# Antibody Fv designs against a heme-degrading monooxygenase

The target is a heme-degrading monooxygenase from Halalkalibacterium halodurans. The site combines exposed beta strands, a neighbouring helical stretch and the loop that follows it.

Target sequence: MVIVTNTSKITKGNGEKLIERFNKVGKVEFMEGFLGLEVLLTENTKDFDEVTVVTRWNTKDDFKNWTKSSAFRDAHSKREVPEYILENKISFYEVKVVRGPLTAAEAGNDSQAQAQ

Starting Fv: VH: EVQLLESGGGLVQPGGSLRLSCAASGFELSFYRMSWVRQAPGKGLEWVSSIGPLKFRGYYADSVKGRFTISRDNSKNTLYLQMNSLRAEDTAVYYCARLTSEKGDFLYYFDVWGQGTTVTVSS VL: QAVLTQPASLSASPGASASLTCTLRSGFSVGSYHIYWYQQKPGSPPQYLLRYYSDSDKQQGSGVPSRFSGSKDASANAGILLISGLQSEDEADYYCMIYHGRGYVFGGGTKLTVL

This is the structural model for those sequences.
């Protein structure tokens, strides 16, 4: 599983404009290997707002296929990058460990092993 | 191995056009900020244009704005510089360069350069 | 007037130190800019050396020897590249750079000769 982030540097006070554009289902939800999308607003920035679009994929190739797809082109065709978005950066993370919540019953032999 | 290879340079008359190409290997060009930087004979470096990753917009030096267009073709892993209305002062070696930064910032520097391709604008 | 001004040439002896200056034009404050440095040898493209903003906010380029360092002289409105323990391979052109106006601005370059 890989996580791909697209972090945008945005004119101060305009971060919500980018966030609002993600308040609906897009075409990416139907791509093979797509596992989820989240939009993050970075807290306590100084001179600009920072918004990160996080996508999760089965493989890095699944993300690459998305960026080359007609679905990606359709989502980005005819739209200029808004002037309030100044820069962006793509970063890749390989997910090595995943831990989810458990109930005490699902954990098995009780909380004595988990005193820390 | 990460490499950049420029091509498309040559001799052209003032007012003419050229398109430069930069073939990338060893990395996905579309995931990086890319630039063209030029160097006139016996002179220093001059930034020409940059383009952000994916389908982000291009930025241009004032000296080339309106005449030059930076673009990329993701399927060919290739960066382009379309140069129109060429002038004698555009004579230079043109470098393709990759920008990178540390995670969590936008402090870009040029980490990979091509060998350059020479453009000569002369009547 | 150029935004970044560098002396055209500088000479220094092997084993000595060289201090290369990058002076910002009036209206630009060196304290507000990250100063990037590049080395270029004849017939080759430039190579990134380092970035300096402050002693707590700086970056050495990969494989760049620690004898290369950055600083600032606020009274001269200048960035400084210090090269200590000069070696013959340090003979090159050196460029400073800043990010400004959605683009990059280079200085005119300094030719360093190691005699």
């Amino acid at each position: 599983m890989v996580i791909v982030t697209n972090t945008s540097k945005i004119t101060k006070g305009n971060g919500e404009k980018l966030i609002e554009r993600f308040n609906k289902v897009g075409k990416v939800e139907f791509m093979e290997g797509f596992l989820g999308l989240e939009v993050l607003l970075t807290e306590n920035t100084k001179d600009f707002d920072e918004v990160t679009v996080v996508t999760r994929w089965n493989t890095k190739d699944d993300f690459k296929n998305w960026t080359k797809s007609s679905a990606f082109r359709d989502a980005h065709s005819k739209r200029e990058v808004p002037e309030y978005i100044l820069e962006n950066k793509i970063s890749f993370y390989e997910v090595k460990v995943v831990r989810g919540p458990l109930t005490a019953a699902e954990a098995g032999n009780d909380s004595q092993a988990q005193a820390q | 191995e990460v490499q950049l290879l420029e091509s498309g340079g040559g001799l052209v008359q003032p007012g003419g056009s050229l398109r430069l190409s930069c073939a990338a290997s060893g990395f996905e060009l579309s995931f990086y900020r890319m630039s063209w930087v030029r160097q006139a004979p016996g002179k220093g470096l001059e930034w020409v244009s940059s383009i952000g990753p994916l389908k982000f917009r291009g930025y241009y030096a004032d000296s080339v704005k309106g005449r030059f267009t930076i673009s990329r073709d993701n399927s060919k892993n290739t960066l382009y510089l379309q140069m129109n209305s060429l002038r004698a002062e555009d004579t230079a070696v043109y470098y393709c360069a990759r920008l990178t930064s540390e995670k969590g910032d936008f402090l870009y520097y040029f980490d990979v350069w091509g060998q350059g391709t020479t453009v000569t604008v002369s009547s | 007037q150029a935004v970044l001004t560098q002396p055209a040439s500088l000479s220094a002896s092997p084993g000595a130190s060289a201090s290369l200056t990058c002076t910002l034009r009036s209206g630009f404050s060196v304290g507000s800019y990250h100063i990037y440095w590049y080395q270029q040898k004849p017939g080759s493209p430039p190579q990134y050396l380092l970035r300096y903003y402050s002693d707590s906010d700086k970056q050495q380029g990969s494989g760049v020897p620690s004898r290369f360092s950055g600083s600032k002289d606020a009274s001269a409105n200048a960035g400084i590249l210090l090269i200590s323990g000069l070696q013959s391979e340090d003979e090159a052109d050196y460029y400073c750079m800043i990010y400004h106006g959605r683009g990059y601005v280079f200085g005119g370059g300094t030719k360093l000769t190691v005699l």

All structures and outcomes here are computed, and none comes from a binding experiment. Numbering runs sequentially along each chain, with binder residues marked VH or VL. Each design is made from, and compared with, the best one so far, called the reference.

1. VH F56N leaves predicted binding about the same. In the starting Fv, this CDR-H2 phenylalanine lies against target Val81 and the stretch from Ile85 to Asn88. Asparagine replaces that packing with a hydrogen bond to target Asn88, and several contacts shift elsewhere. The new polar contact may help offset the missing ring. The starting Fv remains the reference.

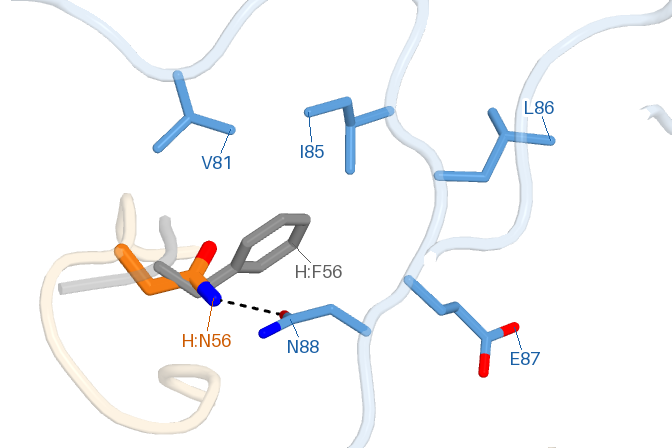
VH F56N beside target Val81 and Ile85 to Asn88, with the old side chain gray, the new one orange and target residues blue. Only one of the repeated predictions is pictured each time, with dashes for its possible hydrogen bonds; a bond that most other predictions lack is treated as absent in the text.

2. VH G52L with VH D105T is predicted to strengthen binding. Neither position makes much contact: in CDR-H2, glycine grazes target Asn88 and leucine also brushes Val81, while in CDR-H3 both aspartate and threonine only skim target Lys89. Nearby, however, VH Phe56 now rests against target Phe72, Arg73, His76 and Ser77. VH Arg57 gains a hydrogen bond to the target Ser77 backbone, and framework VH Asn74 meets target Lys68. Leucine may reposition CDR-H2, but the effects of the two substitutions cannot be separated. Both enter the reference.

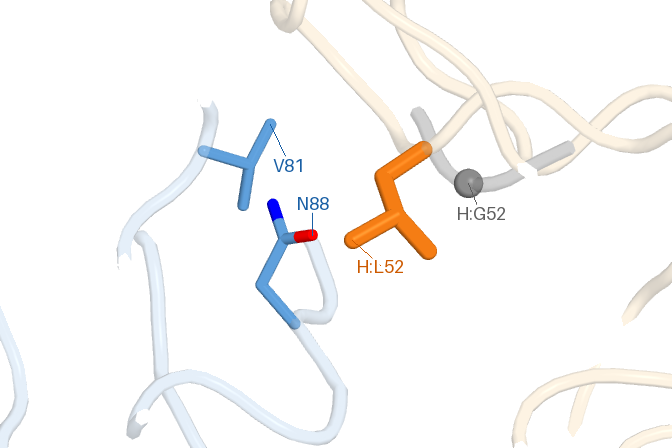
VH G52L with target Val81 and Asn88.

3. Combining VH F31I and VH F56W gives a large predicted loss. In the reference, VH Phe31 of CDR-H1 sits against target Phe63, Lys64, Thr67 and Phe92, while VH Phe56 covers the helix around target Phe72 and His76. The variant cannot be placed reliably, so its contacts are unknown. Isoleucine may fill the first patch poorly, tryptophan may crowd the second, or both. Neither is kept.

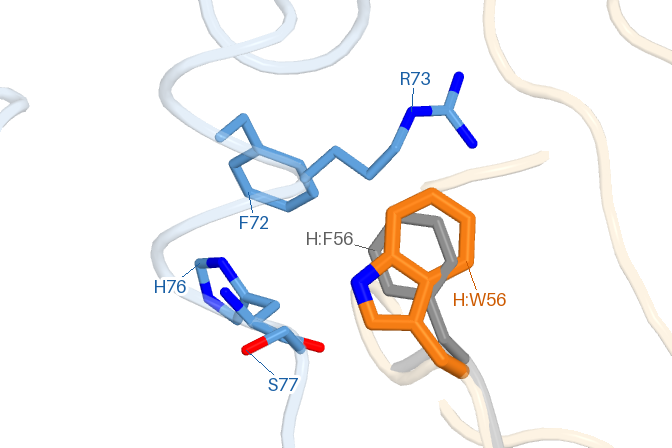
VH F56W with target Phe72, Arg73, His76 and Ser77.

4. With VL Y104R, predicted binding is essentially unchanged. The CDR-L3 tyrosine has no consistent contact, whereas arginine forms a salt bridge with target Glu87. Meanwhile VL Tyr99 loses its hydrogen bond to that glutamate, and VL Arg102 lets go of target Glu83 and Leu86. The new charge pair seems to replace existing interactions without adding to them, and the reference stands.

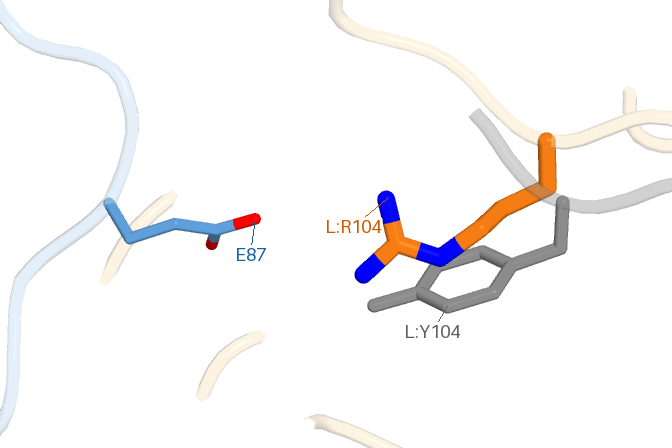
VL Y104R with target Glu87.

5. VH K55G together with VL Y99R is predicted to weaken binding. Glycine removes the CDR-H2 lysine's contact with target Val81. In CDR-L3, arginine exchanges the tyrosine's hydrogen bond to target Glu87 for packing and a salt bridge. VH Phe56 also loses target Arg73, and VL Arg102 loses target Leu86. A more flexible CDR-H2 could outweigh the added charge pair, although either substitution may be responsible. Both are dropped.

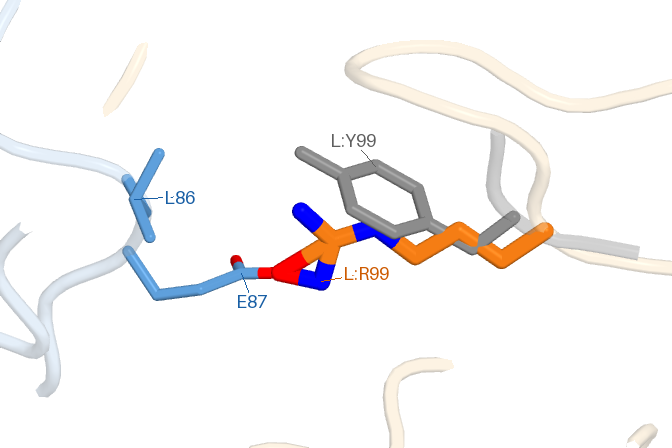
VL Y99R with target Leu86 and Glu87.

6. Predicted binding is weaker with VH F31W. Tryptophan keeps the phenylalanine's contacts with target Phe63, Lys64 and Phe92 and reaches Lys60, but both it and VH Leu54 lose touch with target Thr67. The larger ring probably fits this patch less well and disturbs the adjacent packing. Phenylalanine stays.

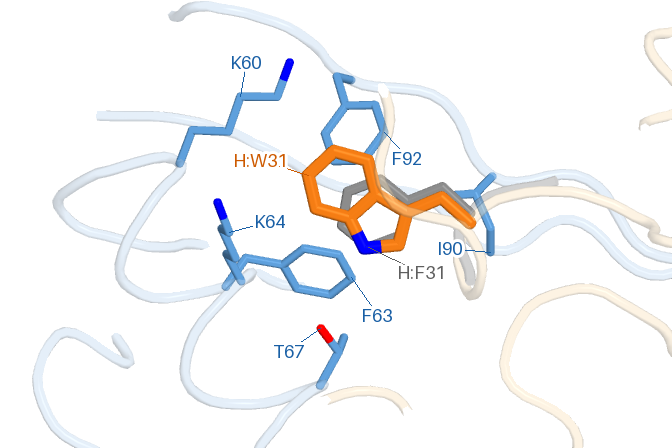
VH F31W with target Lys60, Phe63, Lys64, Thr67, Ile90 and Phe92.

7. VH R33G brings a predicted loss. The CDR-H1 arginine forms a salt bridge with target Glu87, while glycine makes no lasting contact, and VH Leu54 again parts from target Thr67. The cost could come from the missing charge pair, or from the empty space and backbone freedom left by removing the whole side chain. The reference is unchanged.

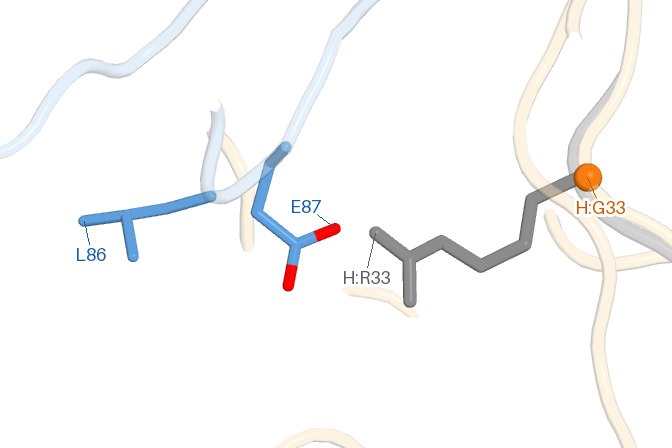
VH R33G with target Leu86 and Glu87.

8. VH Y108F yields a slight predicted gain. The CDR-H3 tyrosine hydrogen-bonds to the backbone of target Asn88. Without the hydroxyl, the ring instead leans on target Glu87, and VH Ser101 adds packing against target Lys89. An interfacial hydroxyl must give up water to make its bond, so packing may be worth a little more here. The substitution is carried forward.

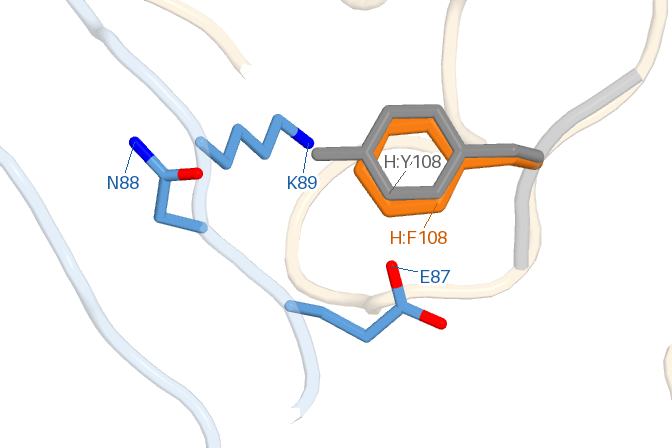
VH Y108F with target Glu87, Asn88 and Lys89.

9. Pairing VH R57E with VH S101Y makes no appreciable difference to predicted binding. The CDR-H2 arginine runs along the target loop from Ser77 to Glu80, bonding to its backbone; glutamate touches target Glu80 and bonds to the Val81 backbone. In CDR-H3, tyrosine keeps the serine's packing on target Lys89 but moves its hydrogen bonding to target Ser91 and the Ile90 backbone. Gains and losses may cancel, and neither substitution is retained.

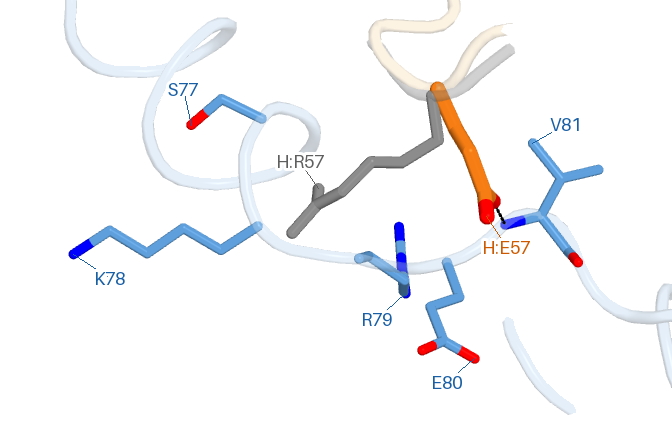
VH R57E with the target loop from Ser77 to Val81.

10. Predicted binding is stronger with VH R33T. The salt bridge to target Glu87 disappears, and threonine only brushes target Asn88. However, VH Leu52 now contacts target Glu87, the VH Thr105 backbone bonds to target Lys89 as VH Ser101 releases it, and VH Phe106 reaches target Phe48. Set beside glycine, this suggests that a small branched side chain supports the loop while letting its neighbours settle, though glycine was tried before VH Y108F was present. This design becomes the reference.

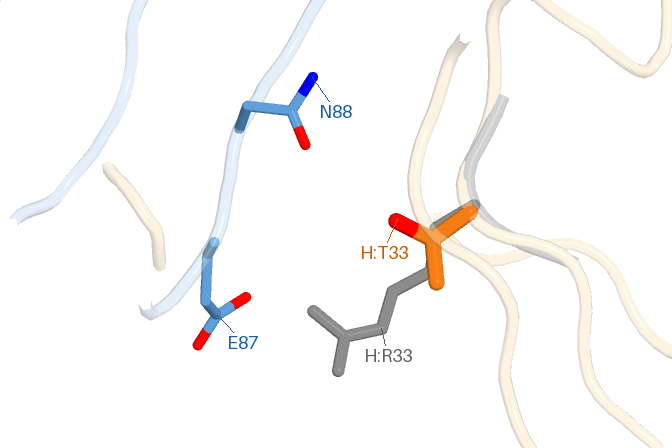
VH R33T with target Glu87 and Asn88.

11. VH L54K is predicted to weaken binding greatly. The CDR-H2 leucine nestles among target Thr67, Phe72 and Ile90, a largely nonpolar patch between helix and strand. With lysine, the modelled complex is too uncertain for its contacts to be read. The cost of burying a charge in that patch is a likely cause. Leucine is retained.

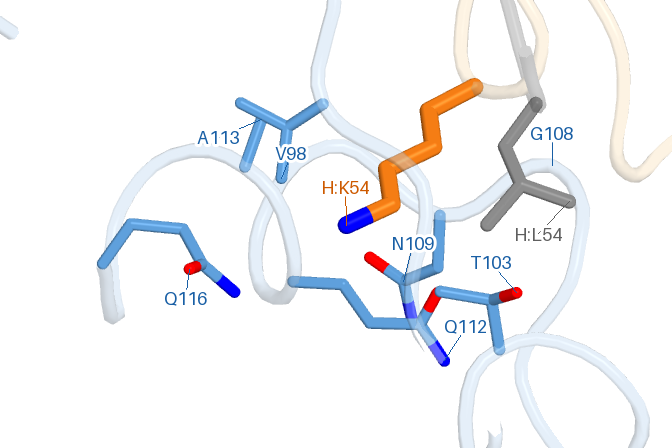
VH L54K, with the reference binder overlaid on the variant's model, beside target residues including Val98, Thr103, Asn109 and Gln112.

12. VH F56P results in a predicted loss. Proline keeps target His76 and picks up Val81, but gives up the phenylalanine's contacts with target Phe72, Arg73 and Ser77. Salt bridges from VH Glu28 to target Lys68 and from VH Arg57 to target Glu80 also vanish. Since asparagine is tolerated in the starting Fv, the penalty may reflect proline's backbone constraint, or a greater role for the ring once it faces the helix. The reference stands.

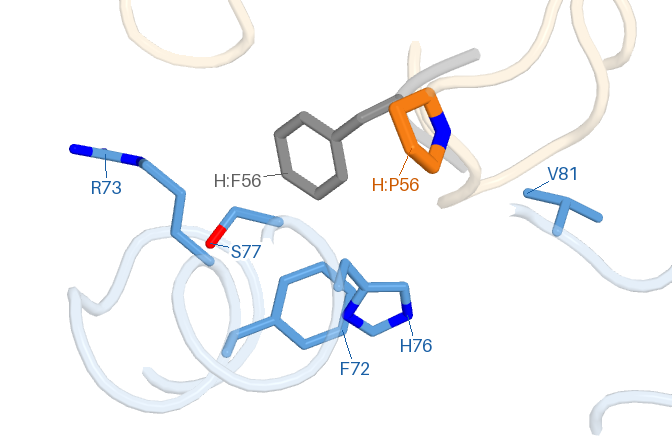
VH F56P with target Phe72, Arg73, His76, Ser77 and Val81.

13. With VH Y59V and VH F108H, predicted binding is slightly weaker. Valine loses the CDR-H2 tyrosine's faint contact with target Val81 and Ile85. Histidine preserves the packing on target Glu87 and adds a hydrogen bond to it, while VH Glu28 and VH Asn74 lose their links to target Lys68 and Thr67, respectively. The result fits a mild preference for a nonpolar ring at VH 108, but valine could equally account for it. Neither is adopted.

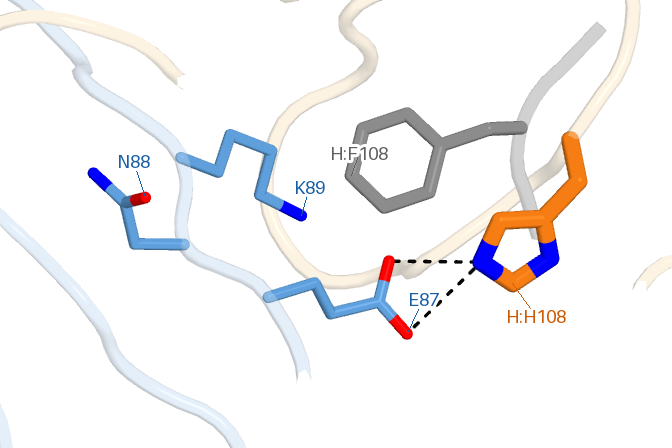
VH F108H with target Glu87, Asn88 and Lys89.

14. VH P53K plus VH G104Y produces a large predicted loss. The CDR-H2 proline lies against target Asn88 and Ile90, with a hydrogen bond from its backbone to Asn88, while the CDR-H3 glycine just grazes target Lys89. No dependable arrangement emerges for the variant. Proline and glycine both shape loops, so either replacement could distort the surface that meets the target strand. Both are discarded.

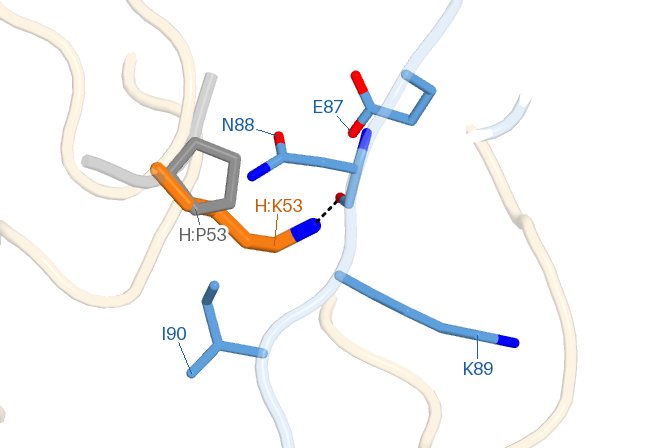
VH P53K with target Glu87, Asn88, Lys89 and Ile90.

The best overall is design 10, which carries VH R33T, G52L, D105T and Y108F with VL unchanged. Its complex is modelled with confidence, and its predicted binding is much stronger than that of the starting Fv.

Final Fv: VH: EVQLLESGGGLVQPGGSLRLSCAASGFELSFYTMSWVRQAPGKGLEWVSSILPLKFRGYYADSVKGRFTISRDNSKNTLYLQMNSLRAEDTAVYYCARLTSEKGTFLFYFDVWGQGTTVTVSS VL: QAVLTQPASLSASPGASASLTCTLRSGFSVGSYHIYWYQQKPGSPPQYLLRYYSDSDKQQGSGVPSRFSGSKDASANAGILLISGLQSEDEADYYCMIYHGRGYVFGGGTKLTVL

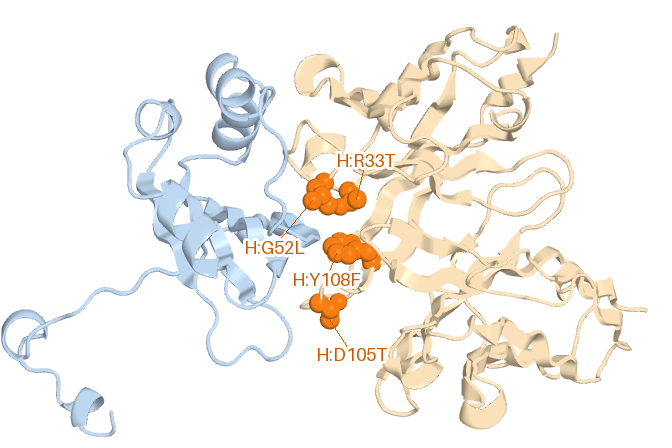
The final complex, with the target pale blue, the binder pale orange and side chains that differ from the start as orange spheres.

Against this target, the predictions favor well-fitted nonpolar side chains where helix meets strand: VH Phe31 on target Phe63 and Phe92, VH Leu54 among target Thr67, Phe72 and Ile90, and VH Phe56 along the helix. The favored design covers the strands with VH Pro53, Phe106 and Phe108, the last slightly preferred over tyrosine. Threonine at VH 33 and the pair VH Leu52 and Thr105 appear to help largely through their neighbours. Polar contacts complete the interface, with VH Arg57 and VL Arg102 holding the target loop backbone and VL Tyr99 bonding to target Glu87.

The predictions disfavor lysine at VH 54 most clearly, along with tryptophan at VH 31, glycine at VH 33 and proline at VH 56. Replacing VH Pro53 and Gly104 together, or VH Phe31 and Phe56 together, is also costly in the combinations tried. Neither design that adds a salt bridge to target Glu87 shows a predicted gain, so fit and loop shape appear to matter more here than extra charge pairs.